# Reading a nanobody interface against a sponge death domain

The target is a death domain-containing protein from the sponge Amphimedon queenslandica: MAATHSNGSELTIQDLALVETVLKEAMFGPVSWEQLGLALGIYITTLNVIEKEKGDSTDYLRKTLQQWLNKVDKVKDTRWPTLIKAVRSTGDNAAADRMPNAIKKHRKGIRIYIDRICQKNE

The starting binder is a 113-residue nanobody: QVQLQESGGGLVQAGGSLRLSCAASGNTYLFVNVGWYRQAPGKEREFVAAILFSGIILYADSVKGRFTISRDNAKNTVYLQMNSLKPEDTAVYYCASDFERYWGQGTQVTVSS

This is the structural model for those sequences.
């Protein structure tokens, strides 16, 4: 049984749930979804379409992250440092400061899980 | 909290196929690092397959090449395609999310010879 994950790889749409979890654990406020989208390179016209959909700020944040992970508009990359920098640019320095530890925790959890499953797989 | 519901189990002859589904509702951001497990009567629960974030996929050696795990993010659903089924695959199949934190109720798979 083998698993591989490159730490230098860009995040993809498959990582949406992880990105949401990291932001929630970092206590990033979903109300800043539009400011985050702009900082990530998403056009205001794209964000205006999202705002017209049914939902609340959490739904809008999820949809904004989907656009980022799909690299729409002026999005240049989908790497963790880029997201942290964008969170900081919304003025939420505390959330940005908490993100590296949240990311590290999840990476450690995956390693622990894989090790345990591979050892128990007789 | 996230709620998981398995479906797709049933009775099938050896050599046949089934597709199991694990659908999530509630706080679906918790529907990450999803695994399938199975438990036959009188045996310990065992790992079958997992789909982790960043596309990491794991299979138990006993199912490798016969089972395929996949995910549909739009439907918040994870699938287990089970081909070339054997009587030894008979078990209750469970899905779990966030590694093994949240569990479904299970679905029975019975493979007759």
């Amino acid at each position: 049984m083998a698993a591989t994950h490159s730490n230098g790889s860009e995040l993809t749409i498959q990582d949406l749930a992880l990105v949401e979890t990291v932001l929630k654990e970092a206590m990033f406020g979903p109300v800043s979804w539009e400011q985050l989208g702009l900082a990530l390179g998403i056009y205001i016209t794209t964000l205006n379409v999202i705002e017209k959909e049914k939902g609340d700020s959490t739904d809008y944040l999820r949809k904004t992250l989907q656009q980022w992970l799909n690299k729409v508009d002026k999005v240049k990359d989908t790497r963790w440092p880029t997201l942290i920098k964008a969170v900081r640019s919304t003025g939420d320095n505390a959330a940005a400061d908490r993100m590296p530890n949240a990311i590290k925790k999840h990476r450690k959890g995956i390693r622990i899980y894989i090790d345990r499953i591979c050892q128990k797989n007789e | 909290q996230v709620q998981l519901q398995e479906s797709g189990g049933g009775l099938v002859q050896a050599g046949g196929s089934l597709r199991l589904s694990c659908a999530a509702s509630g706080n679906t951001y918790l529907f990450v690092n999803v695994g399938w497990y199975r438990q036959a009567p009188g045996k310990e629960r065992e790992f079958v397959a997992a789909i982790l974030f960043s596309g990491i996929i794991l299979y138990a050696d006993s199912v490798k090449g016969r089972f395929t795990i996949s995910r549909d993010n739009a439907k918040n659903t994870v699938y287990l395609q089970m081909n070339s089924l054997k009587p030894e695959d008979t078990a209750v199949y469970y899905c779990a999310s966030d590694f093994e934190r949240y569990w479904g109720q299970g679905t029975q798979v019975t493979v007759s010879s």

Residues are numbered sequentially along each chain, without an antibody numbering scheme. The target site is mostly helical, taking in residues between A17 and K24, W80, and the stretch from I103 to N121, alongside loop residues L11, I13, Q14 and D15. The nanobody meets it with its three binding loops (CDR1, CDR2 and CDR3) and part of its framework.

All structures here are models, and every effect on binding is a computed estimate that no experiment has tested. Each design is built from and compared with the parent, the best sequence up to that point.

## 1. Positions 53 and 100

The substitutions are F to V at position 53 in CDR2 and E to Y at position 100 in CDR3. Predicted binding is much weaker. In the parent, F53 lies against target L18, H106 and I110, while E100 forms a salt bridge with target R116. Valine offers less nonpolar surface and tyrosine lacks the negative charge. The variant has no reliable pose, and either change could be responsible.

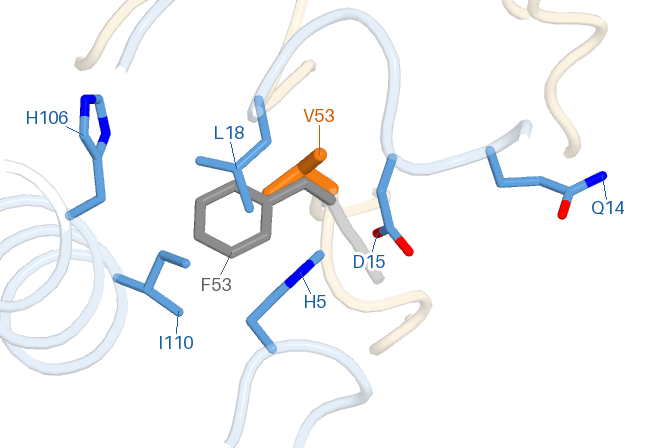
F to V at position 53 is shown near target L18, H106 and I110, with the old side chain gray, the new one orange and target residues blue. In every panel, a dashed line is a polar contact in that particular model; some don't hold up in repeat predictions, and the text doesn't count them.

## 2. Position 29

CDR1 takes Y to I at position 29, and computed binding goes down sharply. The parent's Y29 rests against target K24 and makes a backbone hydrogen bond to target T21. Isoleucine keeps the backbone groups, yet the complex becomes uncertain. A flat ring may suit the long lysine side chain better than a short, branched group does.

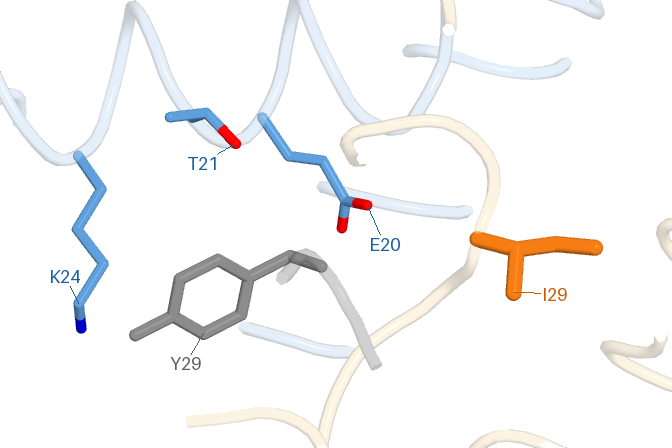
Y to I at position 29 is overlaid on the parent's pose beside target E20, T21 and K24.

## 3. Positions 53 and 59

This design combines F to R at position 53 with Y to P at position 59, both in CDR2. Predicted binding is greatly reduced, with no dependable placement on the target. Arginine brings charge to the largely nonpolar patch that F53 covers. Y59 only grazes target M1, but proline could distort the binder's backbone. The two effects cannot be separated.

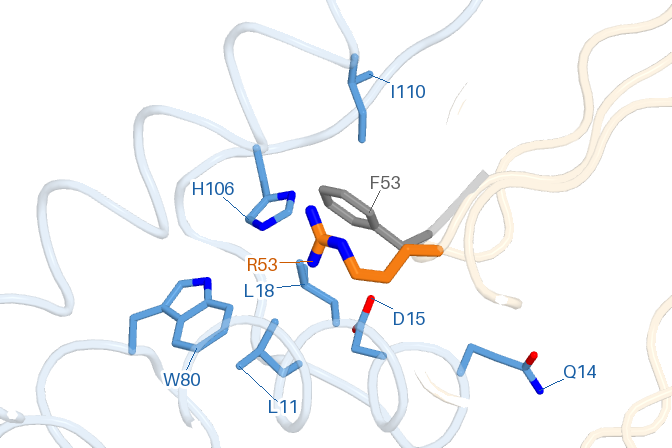
F to R at position 53 is laid onto the parent's pose near target L18, W80, H106 and I110.

## 4. Position 99

With F to W at position 99 in CDR3, predicted binding is far weaker. F99 sits against target G109, I110 and Y113. Because glycine has no side chain, a ring can come close to the helix there. Tryptophan is also aromatic but may be too bulky for so close a fit, although the variant's pose is too uncertain to confirm a clash.

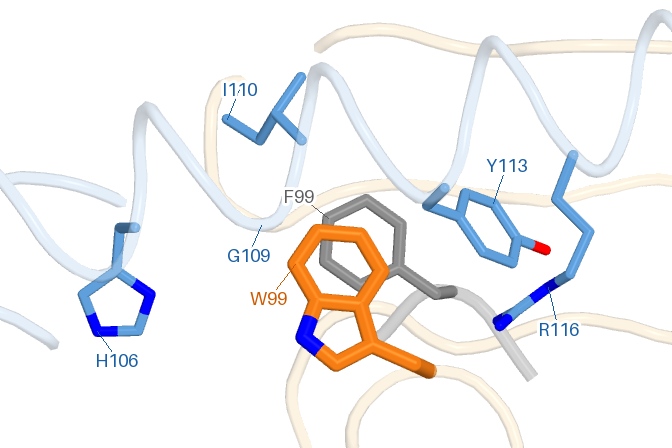
F to W at position 99 appears with target G109, I110 and Y113.

## 5. Positions 52 and 56

CDR2 receives L to R at position 52 and I to V at position 56. Computed binding falls steeply, and no convincing pose emerges. The parent's L52 contacts target Y113 and I114, and I56 contacts target H5. Placing a charge against that hydrophobic helix face seems more disruptive than shortening isoleucine, but neither substitution is tested alone.

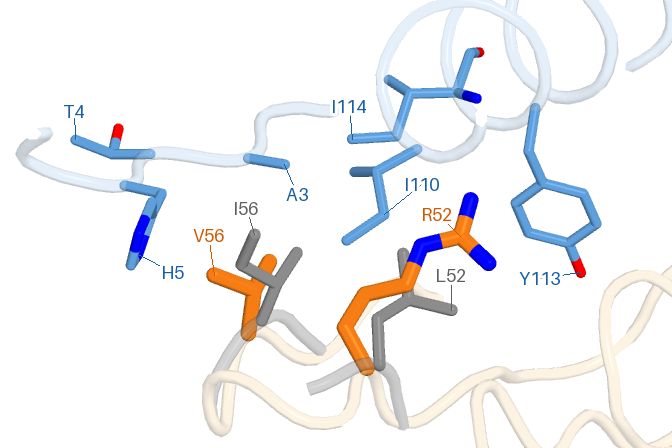
L to R at position 52 and I to V at position 56 are superimposed on the parent's pose near target H5, Y113 and I114.

## 6. Position 53

The only substitution is F to N at position 53, and predicted binding is much reduced. Small, polar asparagine replaces the ring that covers target L18, H106 and I110, and the binder's position is no longer well defined. This single change suggests that the patch needs a large nonpolar group, and nothing else in this design supplies one.

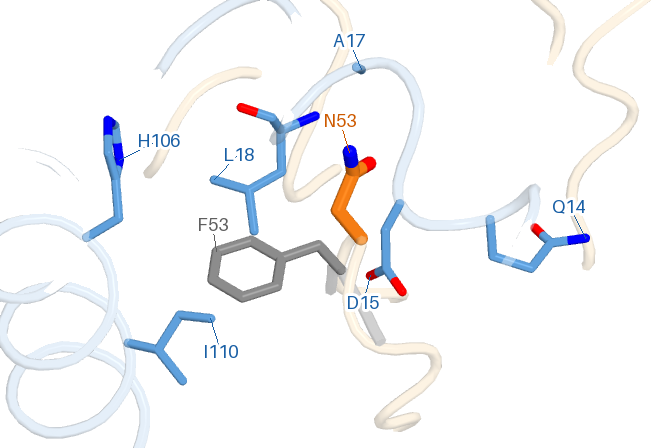
F to N at position 53 is placed on the parent's pose beside target L18, H106 and I110.

## 7. Positions 57 and 58

Here CDR2 carries I to F at position 57 and L to F at position 58. Predicted binding is far weaker. In the parent, I57 just brushes target A2, while L58 lies against target A3 and Y113. The new rings preserve hydrophobicity but give no trustworthy complex, perhaps because one or both have the wrong shape for the space.

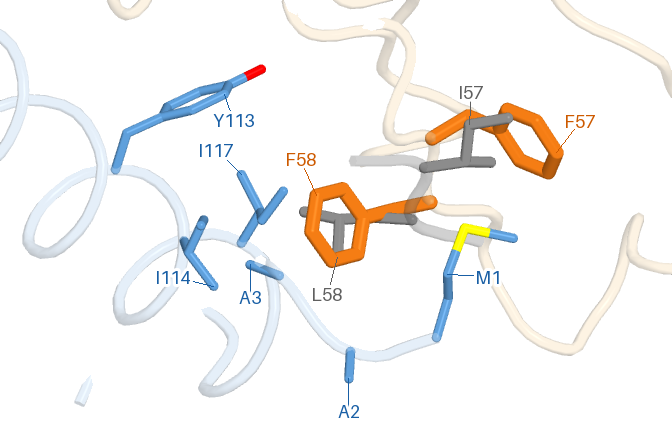
I to F at position 57 and L to F at position 58 are drawn with target A2, A3, Y113 and I114.

## 8. Positions 50 and 58

A to D at position 50 accompanies L to A at position 58, both in CDR2, and computed binding goes down by a wide margin. Both original residues touch target Y113. Aspartate may bury an unpaired charge beside that ring, while alanine withdraws much of the leucine's surface. Without a credible pose, the cost of each remains unknown.

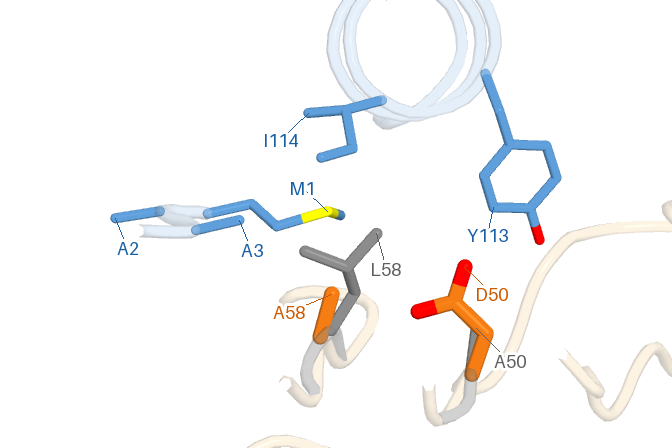
A to D at position 50 and L to A at position 58 are overlaid on the parent's pose near target A3, Y113 and I114.

## 9. Position 33

After N to E at position 33 in CDR1, predicted binding is greatly reduced and the pose is unreliable. N33 makes only glancing contact with target I110, so lost contacts explain little. A longer, charged side chain may be costly beside this nonpolar residue, or it may unsettle the binder's loop.

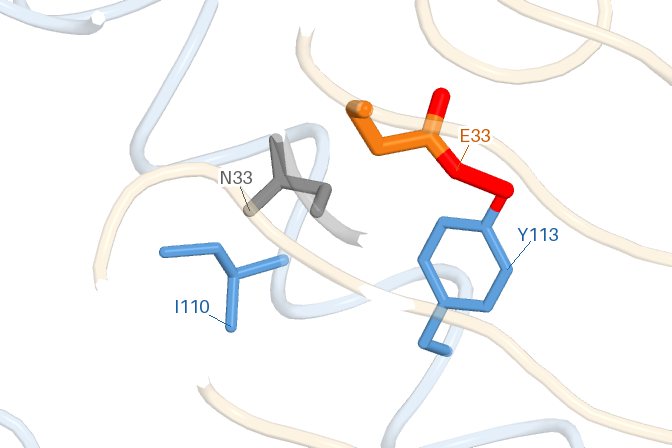
N to E at position 33 is shown with target I110 and Y113.

## 10. Positions 32 and 59

The substitutions are V to N at position 32 in CDR1 and Y to L at position 59 in CDR2. Predicted binding is much weaker, with no settled arrangement of the chains. The parent's V32 scarcely reaches target A17, and Y59 is equally marginal at target M1. These contacts do not account for the loss, though asparagine may be a poor match for the nonpolar surface around target A17.

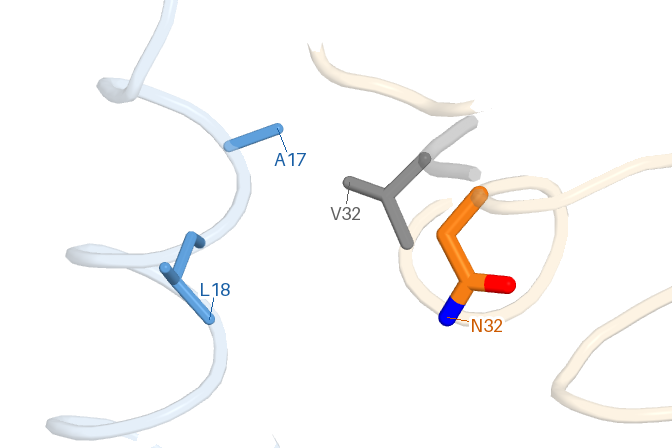
V to N at position 32 appears beside target A17 and L18.

## 11. Positions 54 and 55

CDR2 takes S to G at position 54 and G to N at position 55. Predicted binding is improved. G54 keeps the backbone hydrogen bond that S54 makes to target D15. Whereas G55 has no consistent contact, N55 lies against target Q14 and adds a backbone hydrogen bond to target D15. Binder F53 also gains contact with target R107. Moving the flexible glycine may help the loop settle, but the gain belongs to the pair, and both are carried into the new parent.

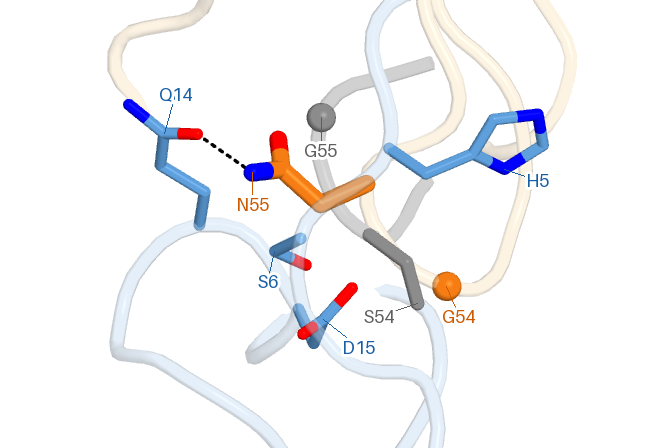
S to G at position 54 and G to N at position 55 are drawn near target Q14 and D15.

## 12. Position 50

With A to F at position 50, computed binding drops heavily. Alanine's methyl group already touches target Y113, so a whole ring probably has no room, and the model cannot place the variant with confidence. Together with the earlier aspartate design, this suggests that position 50 suits a small side chain.

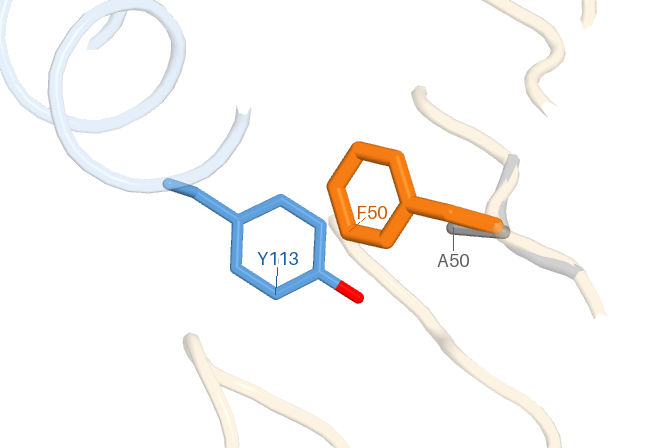
A to F at position 50 is superimposed on the parent's pose next to target Y113.

## 13. Positions 53 and 54

This design pairs F to A at position 53 with G to W at position 54. Predicted binding is much stronger. The parent's F53 contacts target L18, W80, H106, R107 and I110, of which A53 retains only L18. W54 takes over that whole patch, extends to target I103 and keeps the backbone hydrogen bond to target D15.

The patch therefore seems to need a large aromatic group, which either position can supply. Earlier replacements of F53 remove the ring without providing another. Here alanine may make room for the broader tryptophan, though neither change is isolated. Both pass into the new parent.

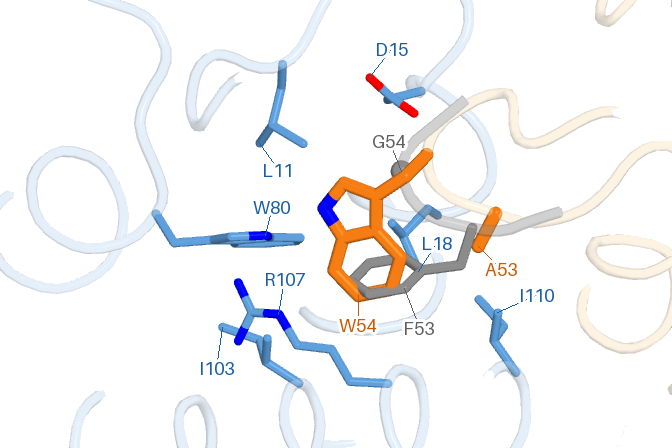
F to A at position 53 and G to W at position 54 are shown among target L18, W80, I103, R107 and I110.

## 14. Positions 55 and 58

The substitutions are N to R at position 55 and L to E at position 58, and predicted binding is reduced. R55 keeps the contact with target Q14 and gains a salt bridge to target D15, while binder E100 now touches target Y113. However, E58 retains only target I114, giving up leucine's contacts with target A3 and Y113. Binder W54 also loses its hydrogen bond to target D15 and its contact with target W80. These losses appear to outweigh the new salt bridge, and the parent stays.

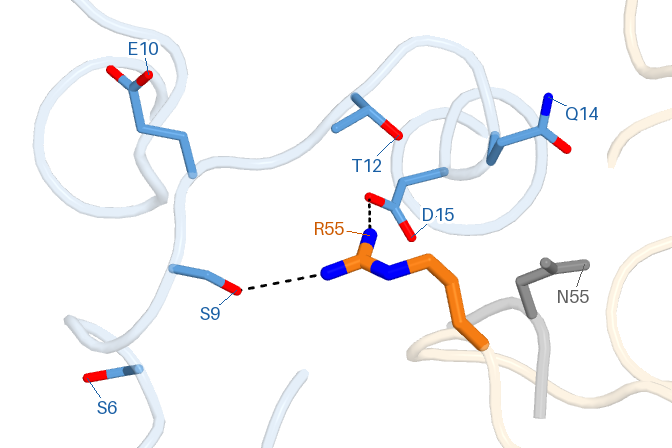
N to R at position 55 is drawn near target Q14 and D15.

## 15. Position 32

CDR1 takes V to L at position 32, and computed binding goes up. Valine contacts only target A17, whereas the longer leucine also reaches target L18 and T21. It probably fills spare space along the helix with nonpolar surface, which the asparagine tried earlier could not offer. L32 joins the parent.

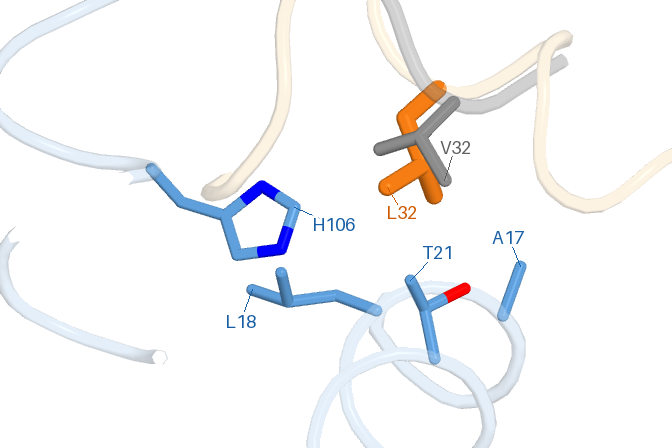
V to L at position 32 appears with target A17, L18 and T21.

## 16. Positions 29 and 99

Y to L at position 29 comes with F to R at position 99. Predicted binding is far weaker, and the pose is undetermined. The parent's Y29 spans target E20, T21 and K24, while F99 covers target G109, I110 and Y113. Both rings are lost, and arginine adds charge at a nonpolar surface. The blame cannot be divided, but the result agrees with the single substitutions at these positions.

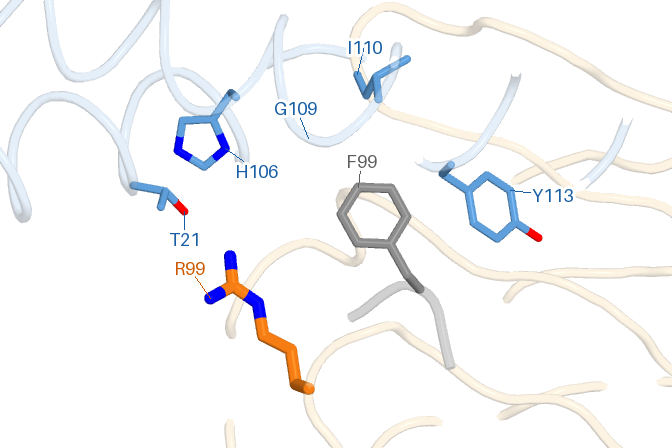
F to R at position 99 is laid onto the parent's pose near target G109, I110 and Y113.

## What this target wants from a binder

The best design overall is design 15: QVQLQESGGGLVQAGGSLRLSCAASGNTYLFLNVGWYRQAPGKEREFVAAILAWNIILYADSVKGRFTISRDNAKNTVYLQMNSLKPEDTAVYYCASDFERYWGQGTQVTVSS

It differs from the start by L32, A53, W54 and N55. Its predicted binding is much stronger, and its interface is modeled with confidence.

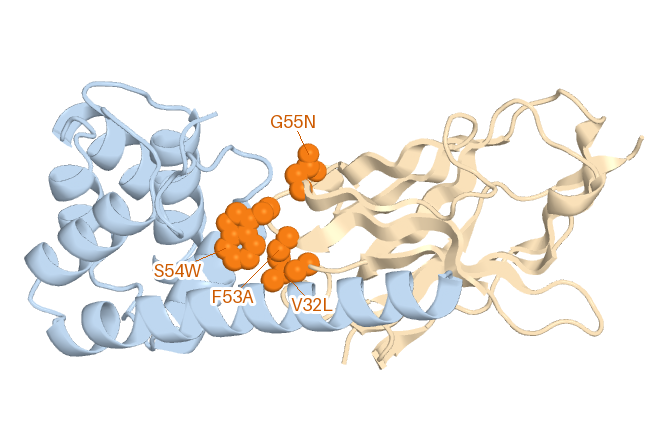
The final complex shows the target in pale blue, the binder in pale orange and side chains that differ from the start as orange spheres.

The predictions favor a large aromatic group against target L18, W80, I103, H106, R107 and I110, best supplied here by binder W54 beside a small A53. Along the neighboring helix, they favor leucine at binder position 32 against target A17, L18 and T21, and tyrosine at position 29 across target E20, T21 and K24.

Around target Y113, the models prefer closely fitted nonpolar side chains: alanine at binder position 50, phenylalanine at 99 and, on the evidence of paired substitutions only, leucines at 52 and 58. Binder F47 adds contact with target I117.

Polar interactions complete the modeled interface. Binder Y37 hydrogen bonds to target Y113, N73 to the backbone of target I13 and Q14, and E100 pairs with target R116, though none is tested in isolation. The earlier hydrogen bonds to target D15 are not among the final model's main contacts.

The predictions argue against adding bulk at binder positions 50 and 99, removing the ring at 29, leaving the patch around target L18 without an aromatic partner, or placing charge beside the nonpolar face formed by target I110, Y113 and I114.